A binder for this site on the bacterial BrnT family toxin has to satisfy two kinds of chemistry at once. The edge of a strand offers backbone groups that need hydrogen-bond partners, while beside it lies a patch of aromatic side chains, bordered by charged residues, that calls for a nonpolar cover. We follow variants of a 66-residue minibinder at this site. Nothing here is measured in a laboratory: both the structures and the effects of the mutations are computed.

Target sequence: MIFEWDETKSEACFHERGFDFAYAARAFFDPDRLVQADARHSYGEERYRLMDKIEQRLFVVVHTPRHEAMRIISARKANQRELRQYENRTRED

Starting binder sequence: QKKKELVFEVKFGKGISLKSVKQFIAFYIEFFPEIRKKSPNPEDLYELKQSKDKKNPSYTVRFNFQ

This is the structural model for those sequences.
Amino acid sequence: MIFEWDETKSEACFHERGFDFAYAARAFFDPDRLVQADARHSYGEERYRLMDKIEQRLFVVVHTPRHEAMRIISARKANQRELRQYENRTRED
Amino acid sequence: QKKKELVFEVKFGKGISLKSVKQFIAFYIEFFPEIRKKSPNPEDLYELKQSKDKKNPSYTVRFNFQ
């Protein structure tokens, strides 16, 4: 796995939300993560939303593939709709 | 169940600080508490390498768990 991100954005995230991209990056290694294409953001760049629980809280990590790397664009806590989507997605019969 | 140890490598691109890399290492080890049990010294669980370019360093972490 190769990561890229803007440290200024990571520091801003820490200041505003209490965690940084290094904290969020661990979500990429969780087998229970949910990854979805972000169709609402299509200015010629493919973006994906990764949802994963970190310390019993659901986070959303927006990222884009860059050659062999994953560039982290943003990270935030999930809202209630996203939590429900995450829980319903893991249900299989 | 298969062995829980893996040799695992994570690379961090240029512009990512050493501080951020160290925070990732600490958090990653906490995610796998069974790894922490194998050695009381966290420094034994990974190797951290810096690139030769001091102006724009990049870092590679190799996790060593059984």

In the starting model, the binder's first strand and the loop after it run along the target's N-terminal strand. Binder K11 makes backbone hydrogen bonds with target M1 and F3, and binder G13 with target F3. The binder's first helix lies against the target helix that carries Y23, A25, R26 and F29. Each variant is made from, and compared with, the best design so far, which we call the reference. Initially this is the starting binder.

We begin with F24Y, in the binder's helix, where the phenylalanine rests against target A25 and F29. The mutation is strongly disfavored by the calculation and is not kept. The model cannot place this variant reliably, so there are no new contacts to read. Tyrosine adds only a hydroxyl, which suggests that the ring tip sits where there is either no room or no hydrogen-bond partner for it.

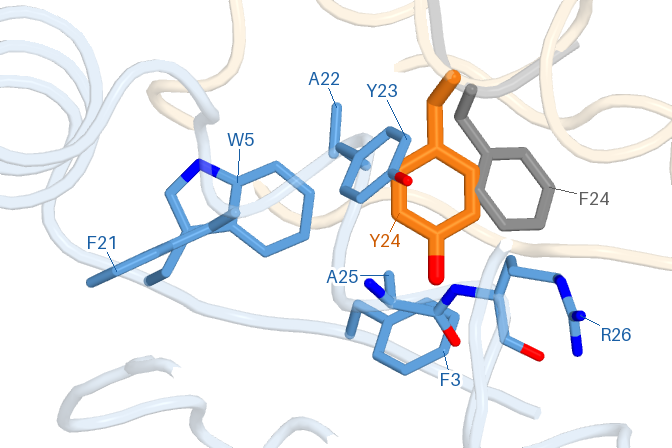
F24Y overlaid on the reference pose near target F3, W5, A25 and R26, with the old side chain in gray, the new one in orange and target residues in blue. The close-ups each come from a single predicted structure, whose polar contacts are dashed; the text goes by what most predictions agree on, which may be fewer bonds.

I16A shortens a residue in the binder's loop that contacts target F3, E4 and W5. Predicted binding is greatly reduced, and no dependable pose emerges. Alanine lacks most of isoleucine's nonpolar surface, so it probably leaves a gap beside the target's rings.

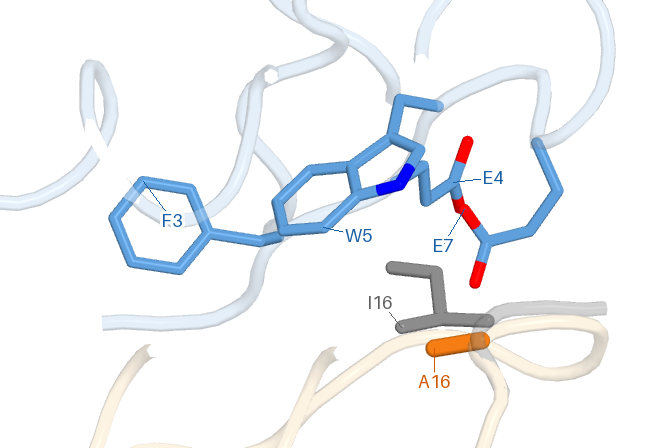
I16A on the reference pose, with target F3, E4, W5 and E7.

On the binder's strand, F12 lies against target F3 and W5, and F12L trades its ring for a branched aliphatic group. This variant is a far poorer predicted binder, with no trustworthy placement on the target. Since leucine is also hydrophobic, the position appears to need something more specific, such as a broad, flat face.

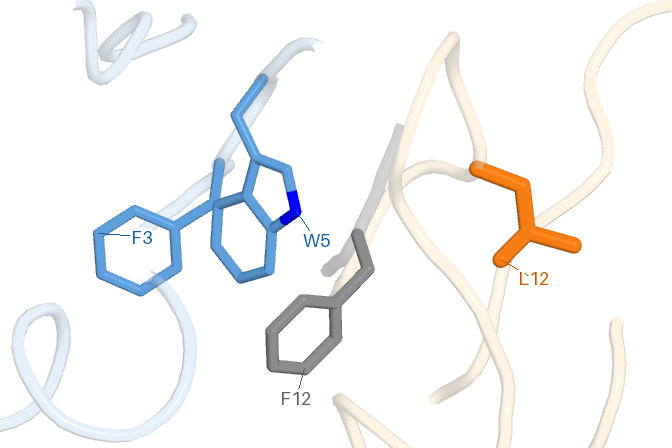
F12L superimposed on the reference pose beside target F3 and W5.

V10K puts a long, charged side chain on the same strand, where valine touches target F3 and F29. The mutation is predicted to be severely deleterious, and the geometry of the complex becomes uncertain. A likely cost is stripping water from an ammonium group in a nonpolar space, though lysine's length may matter too.

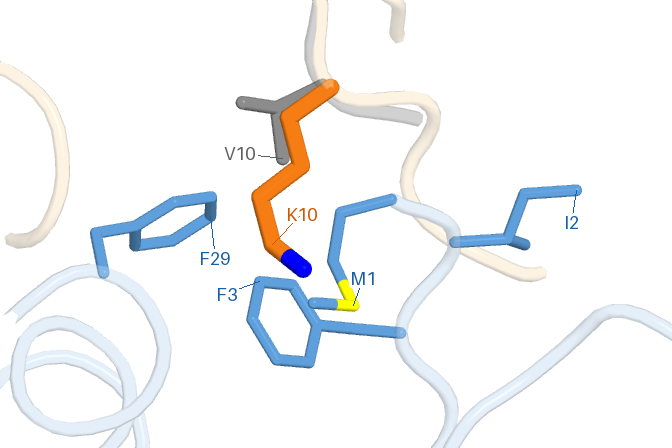
V10K on the reference pose, with target M1, I2, F3 and F29.

F24M replaces the binder ring that meets target A25 and F29 with a flexible thioether chain. Predicted binding is reduced, so the starting binder remains the reference. The methionine contacts target A22 and A25 but no longer F29. Elsewhere, binder V10 loses target F29, and binder F12 loses target W5. Binder Q23 gains a hydrogen bond to target D20 and a contact with A22, and binder E30 is no longer close to the like-charged target E55. The binder seems to shift toward the polar rim, with gains that do not repay the lost aromatic packing.

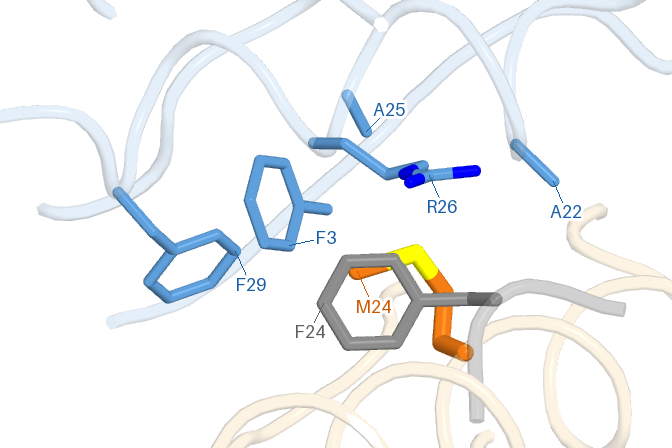
F24M among target F3, A22, A25, R26 and F29.

Consider S17N in the binder's loop. Serine here hydrogen-bonds to target E7 through both its backbone and its side chain. The mutation is predicted to be neutral and is not carried forward. Asparagine keeps the backbone bond and rests against E7 without the side-chain bond, so the serine hydroxyl appears replaceable.

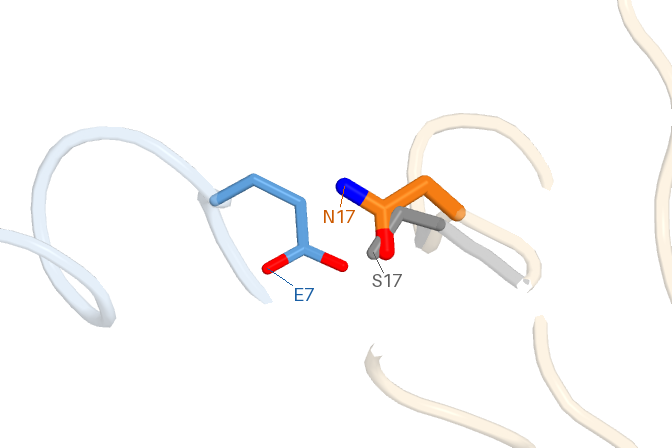
S17N next to target E7.

I16W enlarges the binder loop residue that sits on target F3, E4 and W5. The calculation disfavors it heavily and settles on no reliable arrangement. Taken with I16A, this suggests a space of fairly definite size, which alanine underfills and an indole overfills.

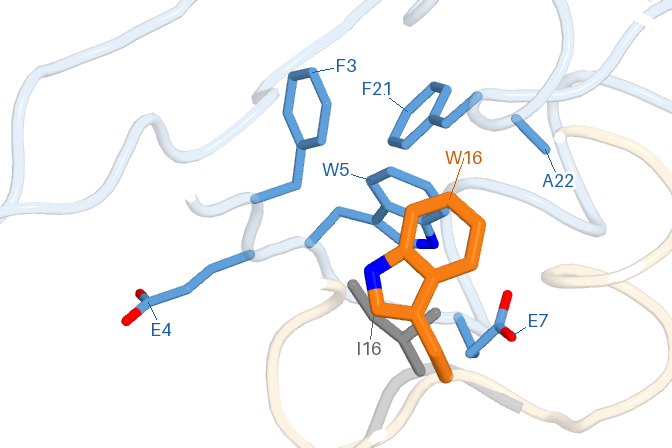
I16W overlaid on the reference pose, with target F3, E4, W5, E7, F21 and A22.

F12M offers target F3 and W5 a pliable nonpolar chain in place of the binder ring they contact. Predicted binding is sharply reduced, and the pose is again unresolved. Methionine can adapt to many cavities, but here flexibility apparently cannot substitute for a ring.

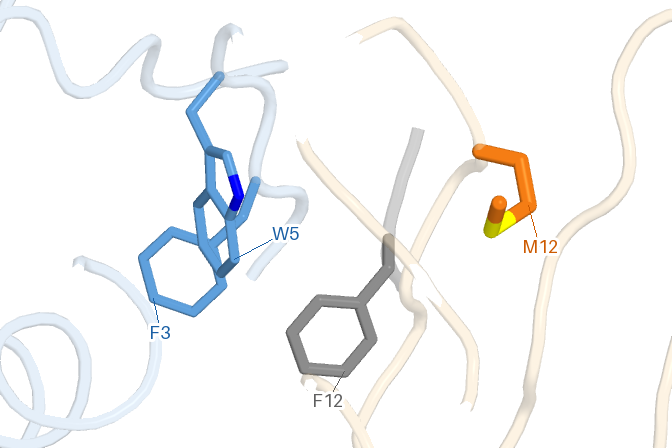
F12M on the reference pose, alongside target F3 and W5.

Earlier on the binder's strand, F8 touches target F29. With F8L, predicted binding is essentially unchanged, and the reference stays as it is. Leucine still reaches F29, and binder E9 gains a backbone hydrogen bond with target M1. Compare F12L: the same substitution has very different consequences at different positions, probably because position 8 is more peripheral.

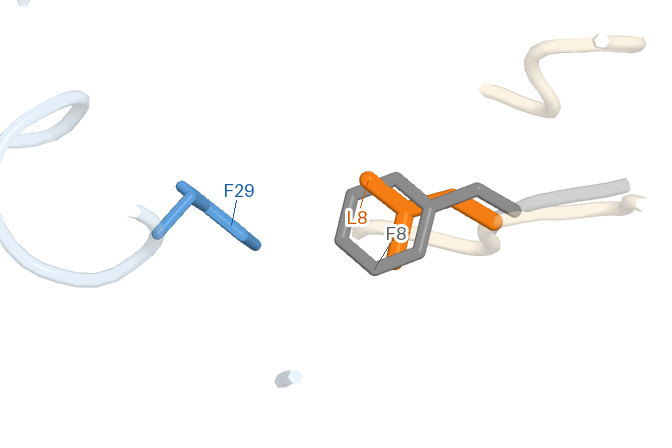
F8L beside target F29.

F32Y adds a hydroxyl to a residue in the loop after the binder's helix, where phenylalanine has no persistent contact with the target. The variant is a better predicted binder and becomes the reference, so subsequent variants carry Y32. Tyrosine makes no lasting target contact either, and the contacts therefore do not explain the gain. An effect on the binder's own conformation is possible, but that is conjecture.

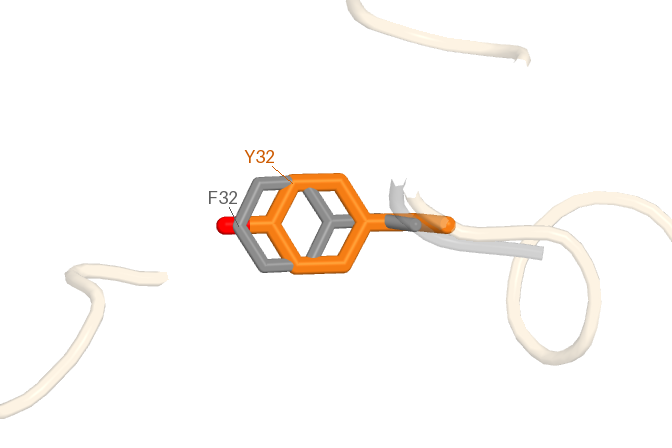
F32Y, with no target residue near enough to be drawn.

Q23R places a positive charge on the binder's helix, where glutamine only grazes target D20 and A22. The calculation is indifferent to it, and it is not retained. Arginine does form a salt bridge with target D20, and binder S17 gains packing against target E7. A salt bridge at an exposed rim often yields little, because both charges give up favorable interactions with water, and that may be the case here.

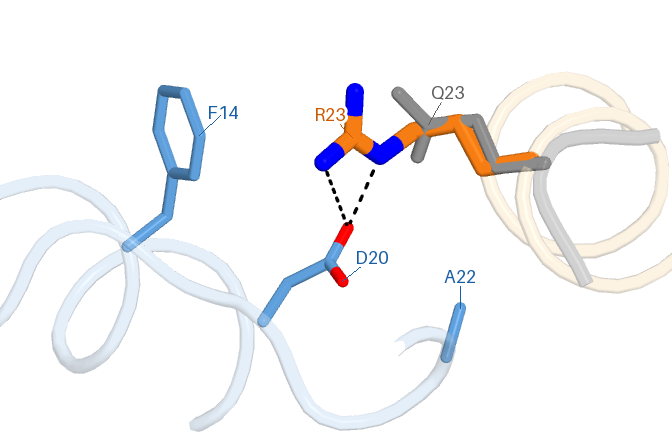
Q23R with target F14, D20 and A22.

F12I installs a beta-branched residue, a type generally comfortable in strands, at the binder position facing target F3 and W5. It is predicted to be highly deleterious, and the model finds no convincing docking. Strand propensity seems to count for less here than the shape presented to the target.

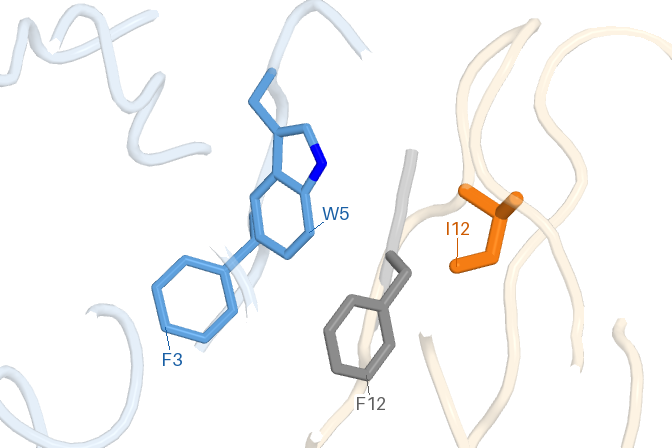
F12I superimposed on the reference pose near target F3 and W5.

F12K exchanges the same ring for a cation, which could in principle interact with the aromatic faces of target F3 and W5. The result is a much poorer predicted binder whose position is ill defined. Any cation–pi attraction presumably falls short of the lost packing and the cost of desolvating the charge.

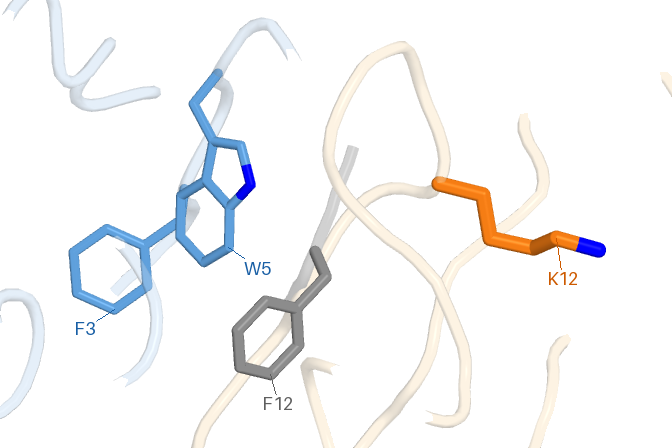
F12K on the reference pose, with target F3 and W5.

With F12N, a small neutral amide takes the place of the phenylalanine against target F3 and W5. This mutation is strongly disfavored, leaving no reliable complex to inspect. Aliphatic, charged and polar replacements all fare alike, and the simplest inference is that ring-against-ring packing anchors this part of the interface.

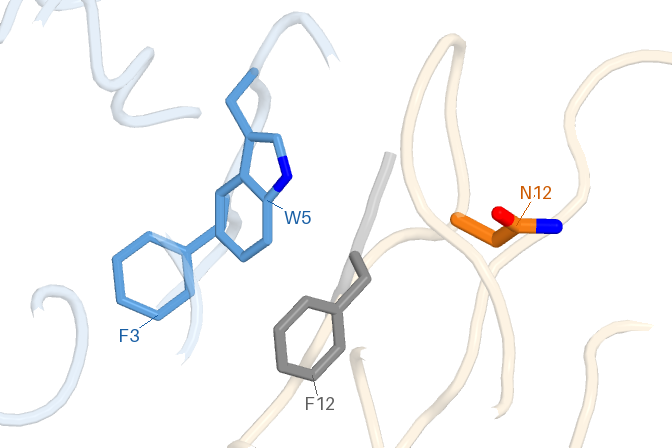
F12N overlaid on the reference pose beside target F3 and W5.

F8I alters a binder strand residue that, in the current reference, has no consistent contact with the target. Predicted binding is reduced, and F8 is kept. Isoleucine likewise makes no stable contact, while binder E9 gains the backbone bond with target M1. These contacts do not account for the loss. Leucine is tolerated in the earlier reference, so branching may matter, but the differing backgrounds weaken that comparison.

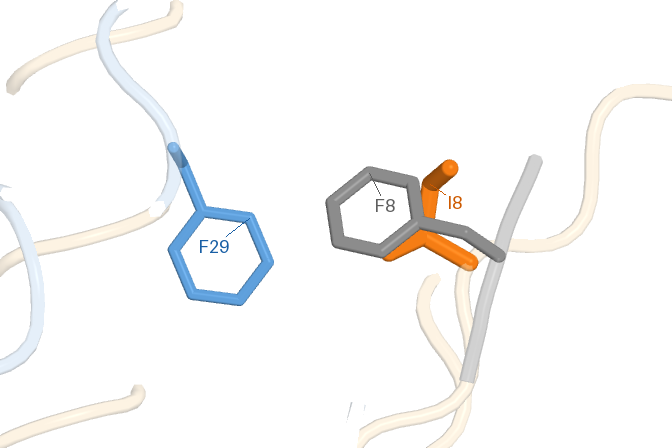
F8I shown with target F29.

In the binder's helix, Y28 leans on target F29, and Y28L makes this side chain smaller and aliphatic. The variant is a poorer predicted binder and is set aside. Leucine still touches F29, and the backbone bond between binder E9 and target M1 appears again. A contact can survive while its quality falls, and leucine probably covers the target ring less well than tyrosine does.

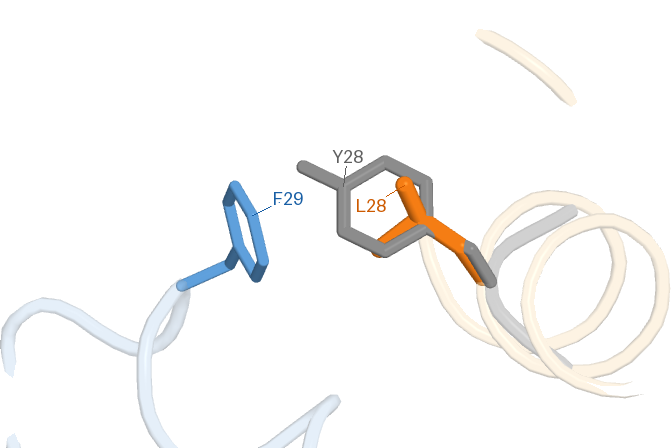
Y28L next to target F29.

S20K lengthens a binder helix residue that hydrogen-bonds to target E7, and gives it the charge opposite to that glutamate. Predicted binding is drastically reduced, with no credible pose. Complementary charge helps only if the side chain fits. Serine probably occupies a tight spot where lysine would crowd the target and lose the short hydrogen bond.

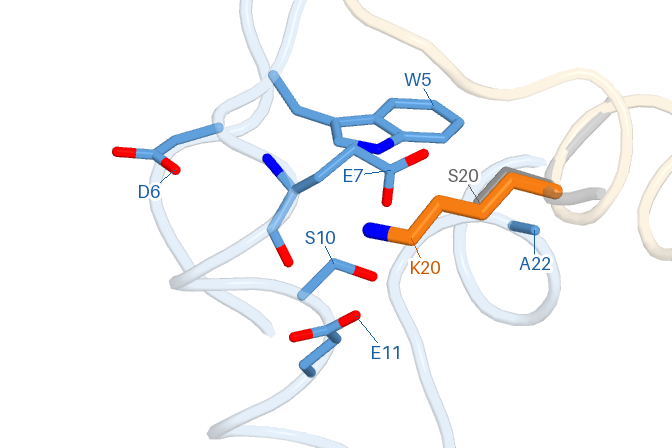
S20K on the reference pose, among target W5, D6, E7, S10, E11 and A22.

F31Q replaces a binder helix ring that lies against target R26 with a polar amide. The mutation is favored by the calculation, and the variant becomes the reference. Glutamine keeps the contact with R26, and the backbone of binder F27 gains a hydrogen bond to that same arginine. A slimmer, polar neighbor may suit the guanidinium group better and let it reach the binder's backbone.

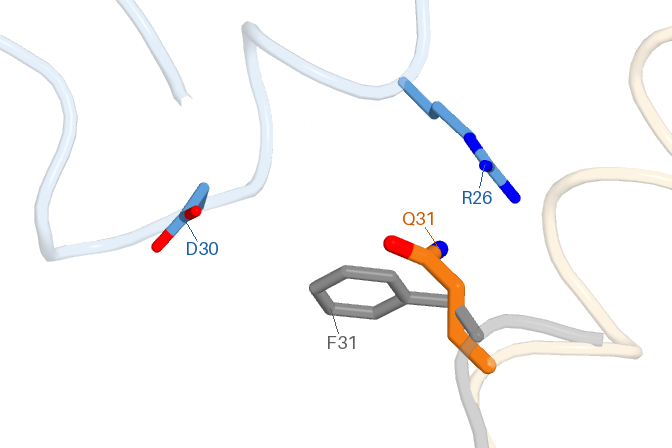
F31Q with target R26 and D30.

The best design of the series is therefore F31Q+F32Y, a far better predicted binder than the starting sequence, with a confidently modelled interface.

Final binder sequence: QKKKELVFEVKFGKGISLKSVKQFIAFYIEQYPEIRKKSPNPEDLYELKQSKDKKNPSYTVRFNFQ

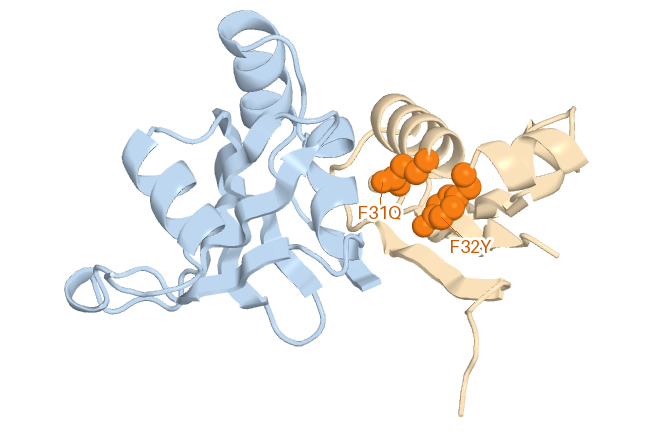
The whole final complex, with the target in pale blue, the binder in pale orange and the side chains changed by F31Q+F32Y as orange spheres.

What the predictions favor against this target is a paired strand edge supported by closely fitted nonpolar side chains. The backbones of binder K11 and G13 provide the pairing. Binder position 12 wants phenylalanine against target F3 and W5, although no other aromatic residue is tested there. Position 24 wants phenylalanine against target A25 and F29, in preference to tyrosine or methionine. A compact hydrophobic residue suits position 10, a medium-sized one such as isoleucine suits position 16, and tyrosine is preferred to leucine at position 28. Binder F27 also covers target A22, Y23 and R26, but no variant tests its contribution.

Around this core, the predictions favor a small hydrogen-bonding residue at binder position 20 facing target E7, glutamine at 31 beside target R26, and tyrosine at 32 for reasons the contacts leave open. Binder positions 17 and 23 accept the polar replacements tried, and position 8 accepts leucine, though isoleucine is disfavored. Avoid placing charges or hydroxyls in the aromatic core, greatly changing the size of a closely fitted side chain, or assuming that an added salt bridge or hydrogen bond will by itself improve predicted binding.